The surface that the binder covered on this ArsR family transcriptional regulator, from an Omnitrophica bacterium, was built from helices and neighboring loops. The helices presented lysines and arginines mixed with alanines and leucines, while the loops added a glycine, a tyrosine and a polar stretch leading into a pair of aspartates.

Target sequence: MVDTLSLTKSKIRRALLRLFFANPSQKYYLRELERKLGYSAGNIRRELLRLKEDELFTTQKTANLLYYSLNSSHPLFEELKSIVSKTTQDDRSLKKALSSVLLKKHG

The binder was a nanobody (VHH) of 117 residues, which began as: DVQLVESGGGVVQPGGSLRLSCVASGYLSNFLYVGWYRQAPGKEREKVAHIFVFGNTNYADSAKGRFTISRDESKNTVYLQMNSLRPEDTAAYYCRAEDFTGNPDYWGQGTLVTVSS

Structure prediction before any mutation:
């Protein structure tokens, strides 16, 4: 079961979705994400773990660093990619659009 | 093409205050962060403060407690309120932004702040 309701409550999680879906083939390590998003590494790691548990994100170890990237095989991948790319103008719009996806999956 | 335009610099006495403005030509939500950097004569450019897309902020140690970064999304403007200014705050102040796609950093032209006794 994907805990998709938490996608809309966390600013950090929405920021991660914005960043990763703006660059869907890119990978990032934790310190890089801390610099780009301005949240503590601990808070970002907590959200990354939740995204990995939901299988939205995956990890790989390359050159002794742990990288995070999108799981392009996730059933929601294409829908989330479309939503994030169309709502980059406004976090309020992104939050609302993500809520719509979650309601469809639970309803 | 993104443009950042700073204003609000000037000459003040020690202990004085200034408010810098940085107006972006596009939505602030297009950036991972907008921030202020400064460069004093003979020194390297250094971070002063960042405000990130969802409102969280980071400050350099030299700015903590004296400077406040804020924004008005309806005006596409980021502010730096500088209080308790000291002579060592004399510098050119630059607005900087990085977008979500990792394209080149955007920099403003700079605005000069002089704190003189």
């Amino acid at each position: 079961m994907v805990d998709t309701l938490s996608l809309t409550k966390s600013k950090i999680r929405r920021a991660l979705l914005r960043l990763f879906f703006a660059n869907p083939s890119q990978k990032y390590y934790l310190r890089e994400l801390e610099r780009k998003l301005g949240y503590s590494a601990g808070n970002i790691r907590r959200e990354l773990l939740r995204l990995k548990e939901d299988e939205l994100f995956t990890t790989q170890k390359t050159a002794n660093l742990l990288y995070y990237s999108l799981n392009s095989s996730h059933p929601l991948f294409e829908e989330l990619k479309s939503i994030v790319s169309k709502t980059t103008q406004d976090d309020r719009s992104l939050k609302k659009a993500l809520s719509s996806v979650l309601l469809k999956k639970h309803g | 093409d993104v443009q950042l335009v700073e204003s609000g610099g000037g000459v003040v006495q020690p202990g004085g205050s200034l408010r810098l403005s940085c107006v972006a030509s596009g939505y602030l939500s297009n950036f991972l962060y907008v921030g202020w950097y400064r460069q004093a004569p003979g020194k390297e450019r250094e971070k002063v403060a960042h405000i990130f897309v969802f409102g969280n902020t980071n400050y350099a140690d030299s700015a903590k407690g004296r400077f406040t970064i804020s924004r008005d999304e309806s005006k596409n403007t980021v502010y730096l309120q500088m209080n308790s200014l000291r002579p060592e705050d004399t510098a050119a102040y630059y607005c900087r932004a990085e977008d979500f796609t990792g394209n080149p950093d955007y920099w403003g032209q700079g605005t000069l702040v002089t704190v003189s006794s």

Residues are numbered sequentially along each chain, not by an antibody scheme. Every structure and every effect on binding described here came from computation, not experiment.

In the starting model, the nanobody's CDR1 set Ser29 against target Arg18 and Gln89, and Leu32 against target Leu19 and Lys36. CDR2 contributed Phe52, Phe54 and Asn56. In CDR3, Glu98 formed salt bridges with target Arg35 and Lys36, while Phe100 lay on target Arg18 and Leu19 and made a backbone hydrogen bond to target Asn23. Each variant was made from, and compared with, the best design up to that point, called the parent sequence.

The first variant combined S29Y and Y33F in CDR1, and its predicted binding was, in a word, better. Binder Ser29 had touched target Gln89 and hydrogen-bonded to its backbone. Tyr29 gave up that bond, kept the one from its own backbone to target Arg18, and spread over target Arg18, Thr88, Gln89, Asp90 and Asp91. Binder residue 33 only grazed target Lys36 before and after, and binder Phe54 lost a backbone hydrogen bond to target Lys11. The broader packing at position 29 was a plausible source of the gain, although this variant did not separate the two substitutions. Both were carried forward in the new parent sequence.

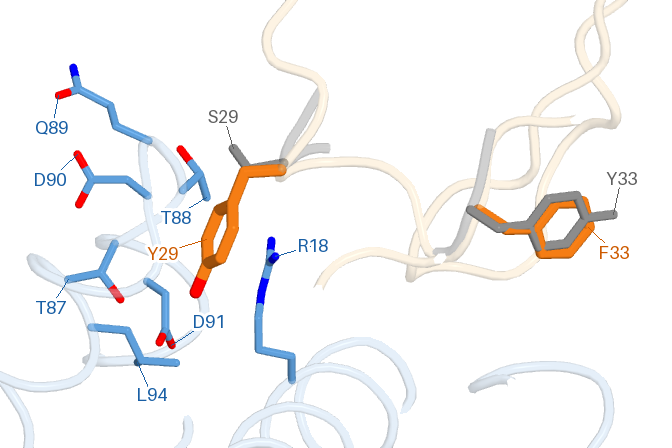
S29Y and Y33F are shown with target Arg18 and Thr87 through Asp91, with old side chains in gray, new ones in orange and target residues in blue. These views use one predicted model apiece and draw its polar contacts as dashes; a bond that most other predictions lack is treated as absent in the text.

Once Y29L was in the sequence, predicted affinity was much lower. Leucine merely brushed target Arg18, Thr88 and Gln89, and the backbone hydrogen bond to Arg18 disappeared. A branched hydrocarbon was probably a poor replacement for a long, flat side chain on so polar a patch.

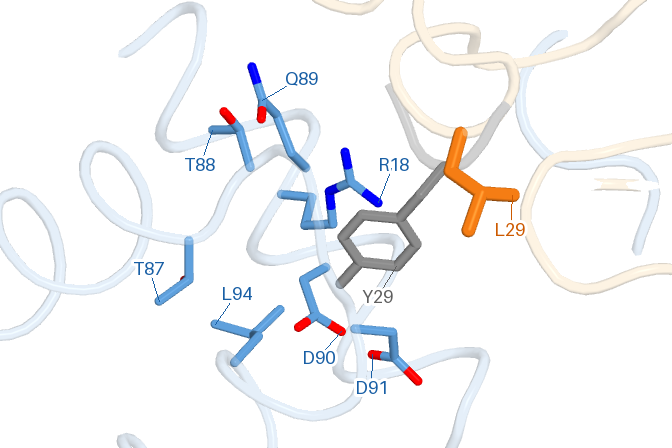
Y29L is shown beside target Arg18 and Thr87 through Asp91.

The computed verdict on T101S, in CDR3, was essentially unchanged binding. Threonine and serine both made only marginal contact with target Asn23, so the methyl group that distinguishes them apparently did little at the interface. The parent sequence kept Thr101.

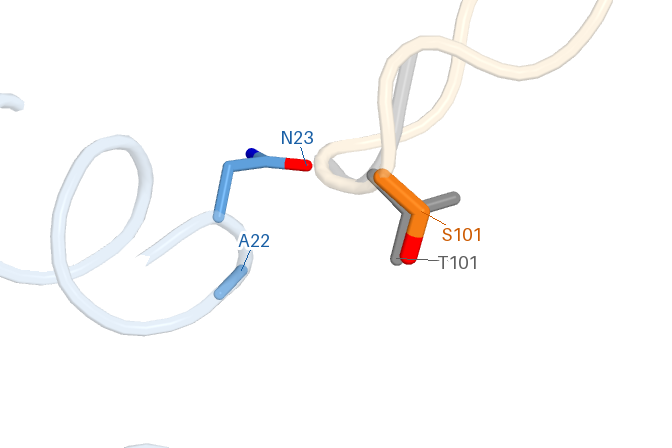
T101S is shown with target Ala22 and Asn23.

In the Y29H variant, the modelled association with the target was weaker than in the parent sequence. Histidine preserved the backbone hydrogen bond to target Arg18 and rested on target Gln89 and Asp90, but no longer packed against Arg18, Thr88 or Asp91. Its smaller ring seemed able to cover only part of the patch.

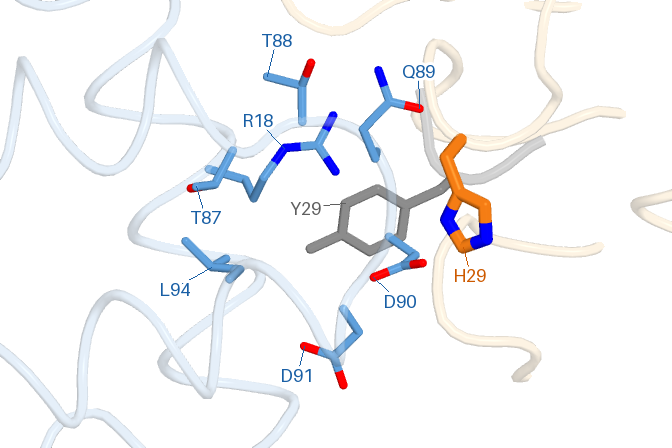
Y29H is shown near target Arg18, Gln89 and Asp90.

F52A, in CDR2, was predicted to be strongly unfavorable for binding. Binder Phe52 had lain across target Lys36, Leu37 and Gly38, where a helix gave way to a loop. The variant could not be placed reliably on the target, so its contacts were unknown. Glycine leaves backbone exposed for a flat ring to rest on, and a methyl group presumably could not fill that space.

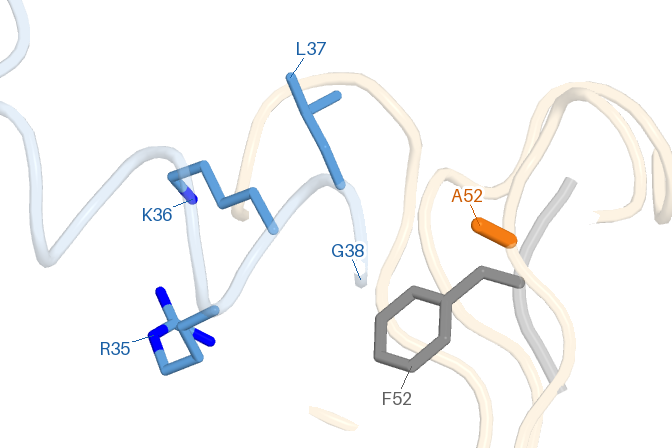
F52A is shown with target Arg35, Lys36, Leu37 and Gly38.

In the variant carrying F54Q and N56W, both in CDR2, the binder's predicted hold on the target was much weaker. Binder Phe54 had packed against target Lys11, Ala15 and Asp91, whereas glutamine scarcely reached target Lys11 and Leu37. Binder Asn56 had hydrogen-bonded to target Tyr39 and to the backbone of target Leu37 and Gly38. Tryptophan leaned on Gly38 and Tyr39 but made none of those bonds. A new hydrogen bond from binder Tyr29 to target Asp91 did not make up the difference, and the loss could not be divided between the two substitutions.

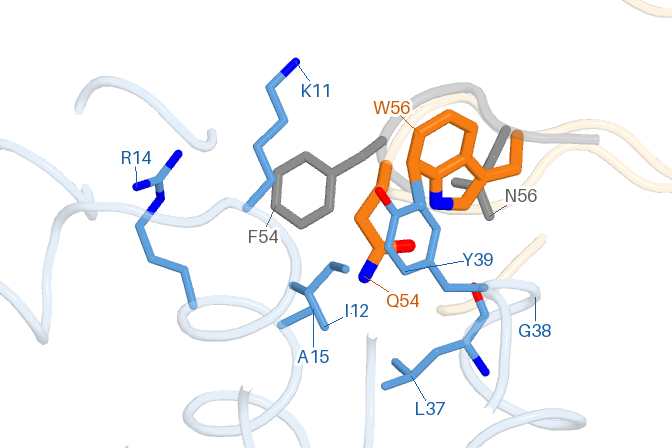
F54Q and N56W are shown with target Lys11, Ala15 and Leu37 through Tyr39.

Summed up briefly, the prediction for F52V was far worse. No dependable bound structure emerged to compare with the ring's contacts on target Lys36, Leu37 and Gly38. Valine is hydrophobic but short and branched, which suggested that this position needed reach or flatness as well as a nonpolar surface.

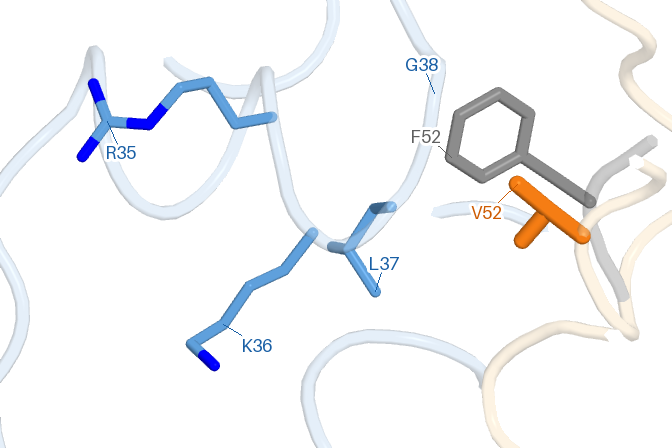
F52V is shown next to target Arg35 through Gly38.

With F54P in the sequence, expected affinity fell sharply. The ring that had met target Lys11, Ala15 and Asp91 was gone, and the binder's placement became uncertain. Proline also restricts the backbone and removes its amide hydrogen, so it may have distorted CDR2.

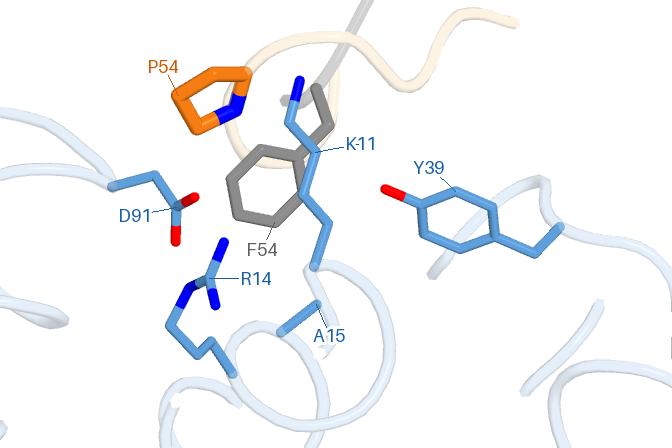
F54P is shown with target Lys11, Arg14, Ala15, Tyr39 and Asp91.

The verdict on F52N was greatly reduced binding in the prediction. A small polar amide replaced the ring on target Lys36 through Gly38, and the modelling gave no trustworthy arrangement of the complex. Taken with alanine and valine, this pointed to a need for a broad packing surface at binder position 52.

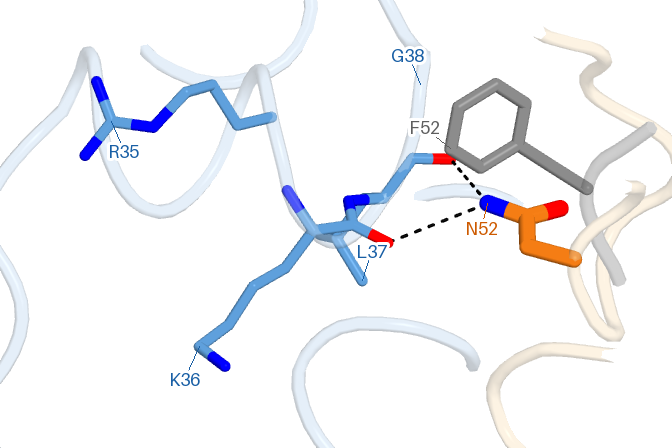
F52N is shown beside target Arg35, Lys36, Leu37 and Gly38.

In the Y29A variant, the computed association was far weaker than in the parent sequence. Of tyrosine's contacts, alanine retained only the packing on target Gln89, losing even the backbone hydrogen bond to target Arg18. Binder Tyr27 also came away from Gln89, while binder Phe54 gained contact with Arg18. Target Arg35 formed a salt bridge with binder Glu98 but also lay near the like charge of binder Arg96. Removing one large side chain thus appeared to shift contacts well beyond its own patch.

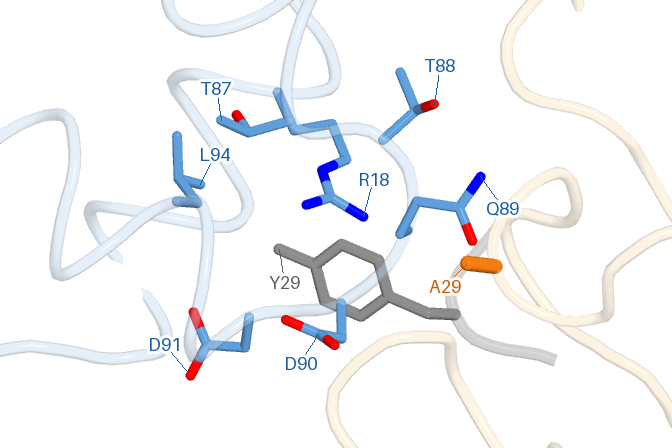
Y29A is shown with target Arg18 and Thr87 through Asp91.

Together, L32W in CDR1 and T101F in CDR3 were predicted to be highly unfavorable for binding. Binder Leu32 had sat against target Leu19 and Lys36, and binder Thr101 had only skimmed target Asn23. Neither new ring could be located with confidence. Crowding by the larger side chains was one possible cause, but neither substitution was tested alone.

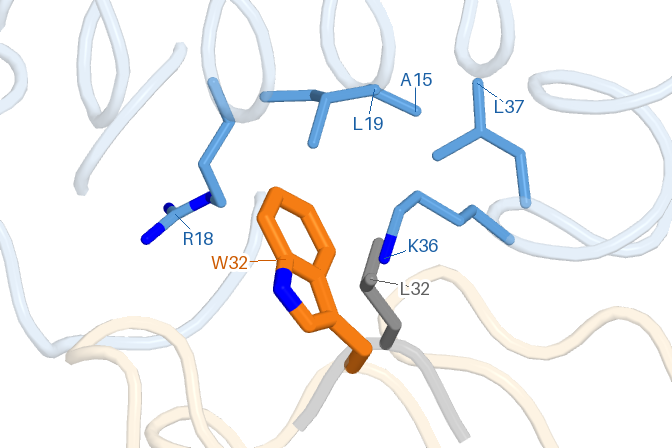
L32W is shown with target Ala15, Arg18, Leu19, Lys36 and Leu37.

In the Y29R variant, the binder's modelled grip on the target was weaker. Arginine kept the backbone hydrogen bond to target Arg18 but packed only on target Gln89, forming no salt bridge with the nearby aspartates. As with alanine, binder Tyr27 lost contact with Gln89 and binder Phe54 gained it with Arg18. Length and positive charge apparently could not stand in for the ring.

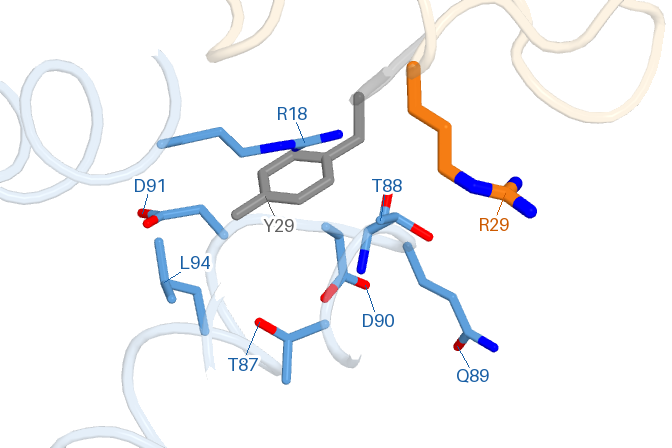
Y29R is shown near target Arg18, Gln89, Asp90 and Asp91.

In short, predicted binding with E98Y, in CDR3, was much worse. In the parent sequence, Glu98 formed a salt bridge with target Lys36, and tyrosine replaced it with a hydrogen bond to the same residue. The contact survived but the charge pairing did not, which probably mattered on a surface where target Arg35 and Lys36 stood side by side.

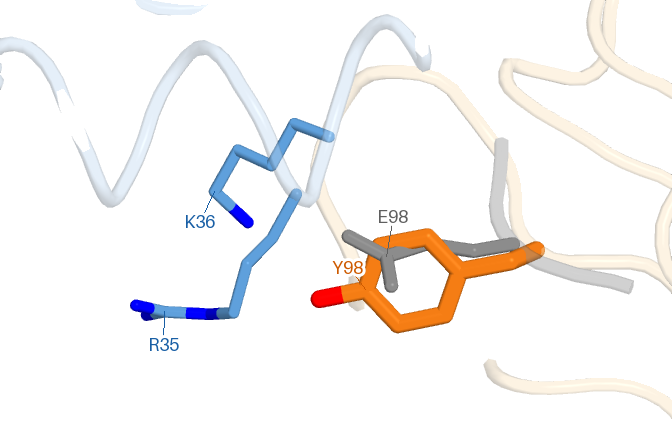
E98Y is shown with target Arg35 and Lys36.

Once L32P was introduced, computed affinity was far lower. Binder Leu32 had offered a nonpolar surface to target Leu19 and Lys36, and the proline variant yielded no reliable binding geometry. Either lost packing or a strained CDR1 backbone could have been responsible.

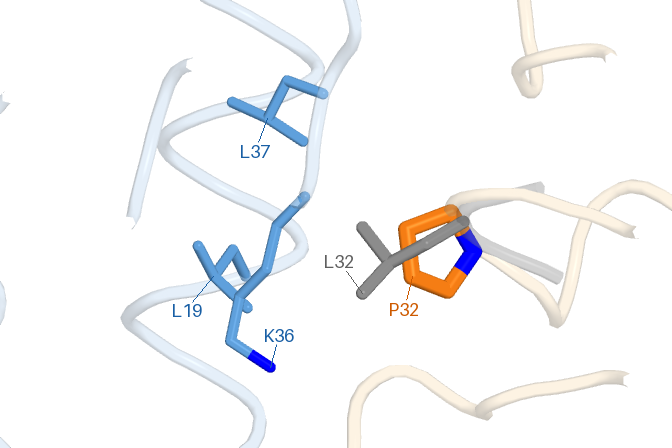
L32P is shown beside target Leu19, Lys36 and Leu37.

For Y29N, the predicted verdict was reduced binding. Asparagine retained the backbone hydrogen bond to target Arg18 and added bonds to the backbone of target Thr88 and Gln89, yet it packed only on Gln89. The extra hydrogen bonds seemed to be worth less than tyrosine's coverage. Notably, histidine, arginine and asparagine all kept the Arg18 bond and cost less than leucine and alanine, which lost it.

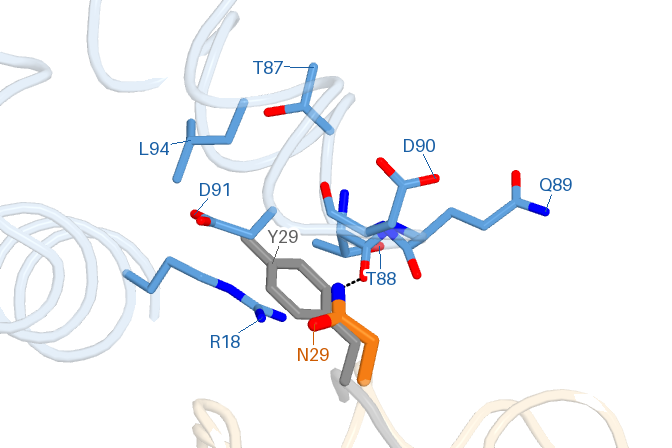
Y29N is shown with target Arg18, Thr88 and Gln89.

In the N56Y variant, the expected association with the target was much weaker than in the parent sequence. Tyrosine lay against target Gly38 and Tyr39, but asparagine's hydrogen bonds to target Leu37, Gly38 and Tyr39 vanished. A compact amide can both donate and accept hydrogen bonds at close range, which likely suited this loop better than a bulky ring.

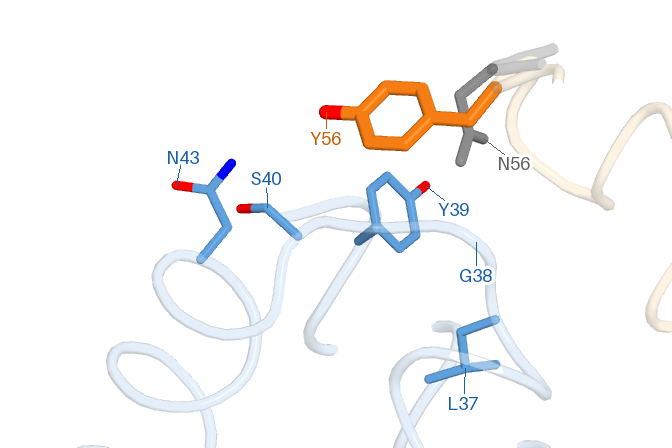
N56Y is shown with target Leu37 through Ser40 and Asn43.

F54Y was predicted to be favorable for binding. The ring kept its packing against target Lys11, Ala15 and Asp91, and the added hydroxyl allowed a hydrogen bond to Asp91. Binder Tyr29 also gained a hydrogen bond to the backbone of target Asp90. The benefit probably came from giving an acidic residue a donor while preserving the existing fit. This variant became the parent sequence.

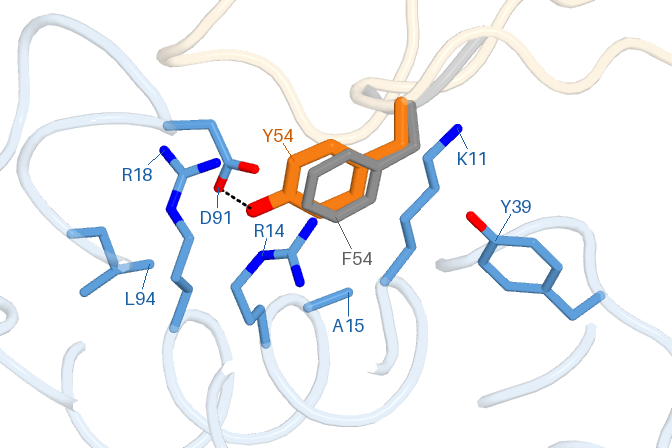
F54Y is shown with target Lys11, Arg14, Ala15, Arg18 and Asp91.

In the N56V variant, the binder's computed hold was weaker than that of the new parent sequence. Valine touched target Gly38 and Tyr39, but its side chain could make none of asparagine's hydrogen bonds. Because the two residues are similar in size, this suggested that the polar bonds themselves mattered, and that bulk may have added to the larger penalty seen with tyrosine.

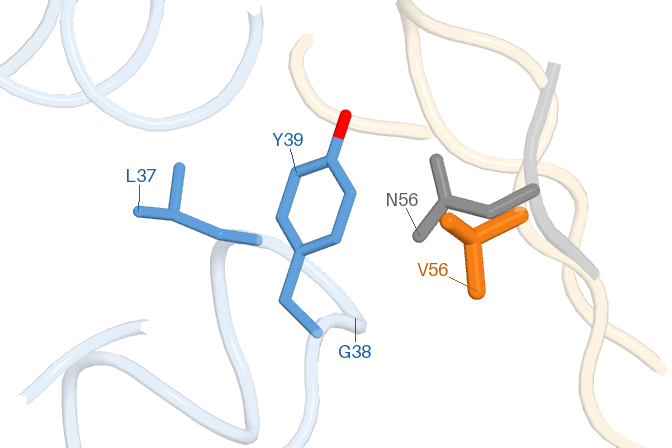
N56V is shown next to target Leu37, Gly38 and Tyr39.

Put briefly, the prediction for Y54W was far worse. Tryptophan packed against target Arg14, Ala15, Arg18, Tyr39 and Asp91 and made a backbone hydrogen bond to target Lys11. However, tyrosine's packing on Lys11 and its hydrogen bond to Asp91 were lost, as was a bond from binder Asn30 to the backbone of target Thr88. The larger ring may have nudged CDR1 out of place, although the contacts did not fully explain so large a drop. The parent sequence kept Tyr54.

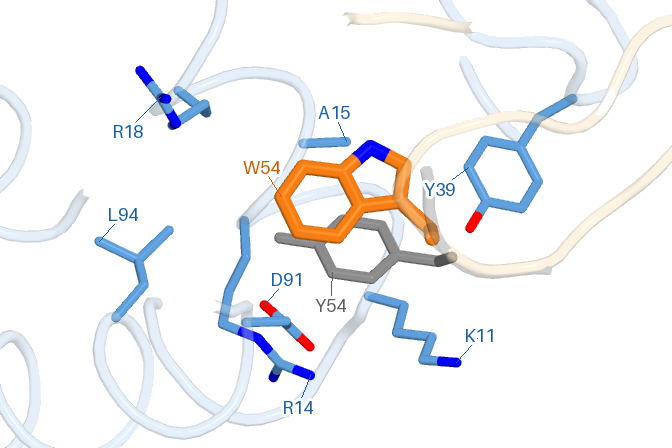
Y54W is shown with target Lys11, Arg14, Ala15, Arg18, Tyr39 and Asp91.

The best design overall carried S29Y, Y33F and F54Y. It was predicted to bind far better than the starting nanobody, and its interface was modelled with confidence.

Final sequence: DVQLVESGGGVVQPGGSLRLSCVASGYLYNFLFVGWYRQAPGKEREKVAHIFVYGNTNYADSAKGRFTISRDESKNTVYLQMNSLRPEDTAAYYCRAEDFTGNPDYWGQGTLVTVSS

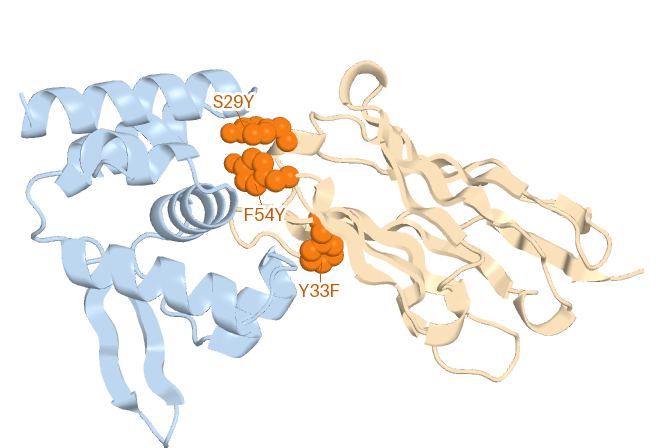
The whole final complex is shown with the target in pale blue, the binder in pale orange and the side chains from S29Y, Y33F and F54Y as orange spheres.

Against this target, the predictions favored aromatic side chains of the right size at binder positions 29, 52 and 54. Tyr29 spanned target Arg18 and Thr88 through Asp91, hydrogen-bonding in the final model to Arg18, Asp91 and the backbone of Asp90. Phe52 covered the helix end at target Lys36 through Gly38, and Tyr54 combined packing on target Lys11 and Ala15 with a hydrogen bond to target Asp91. They also favored a small amide at binder position 56 for the target loop around Gly38, a negative charge at 98 facing target Lys36, and retention of the nonpolar leucine at 32. Binder Tyr27, Asn30 and Phe100 made contacts too but were never varied, while positions 33 and 101 lay at the margin.

The changes to avoid, by the same predictions, were shrinking or removing the rings at 29, 52 and 54, enlarging 54 to tryptophan, placing proline at 32 or 54, and giving up the hydrogen bonds at 56 or the charge at 98. The modelled interface was best where close packing and well-matched polar partners came together.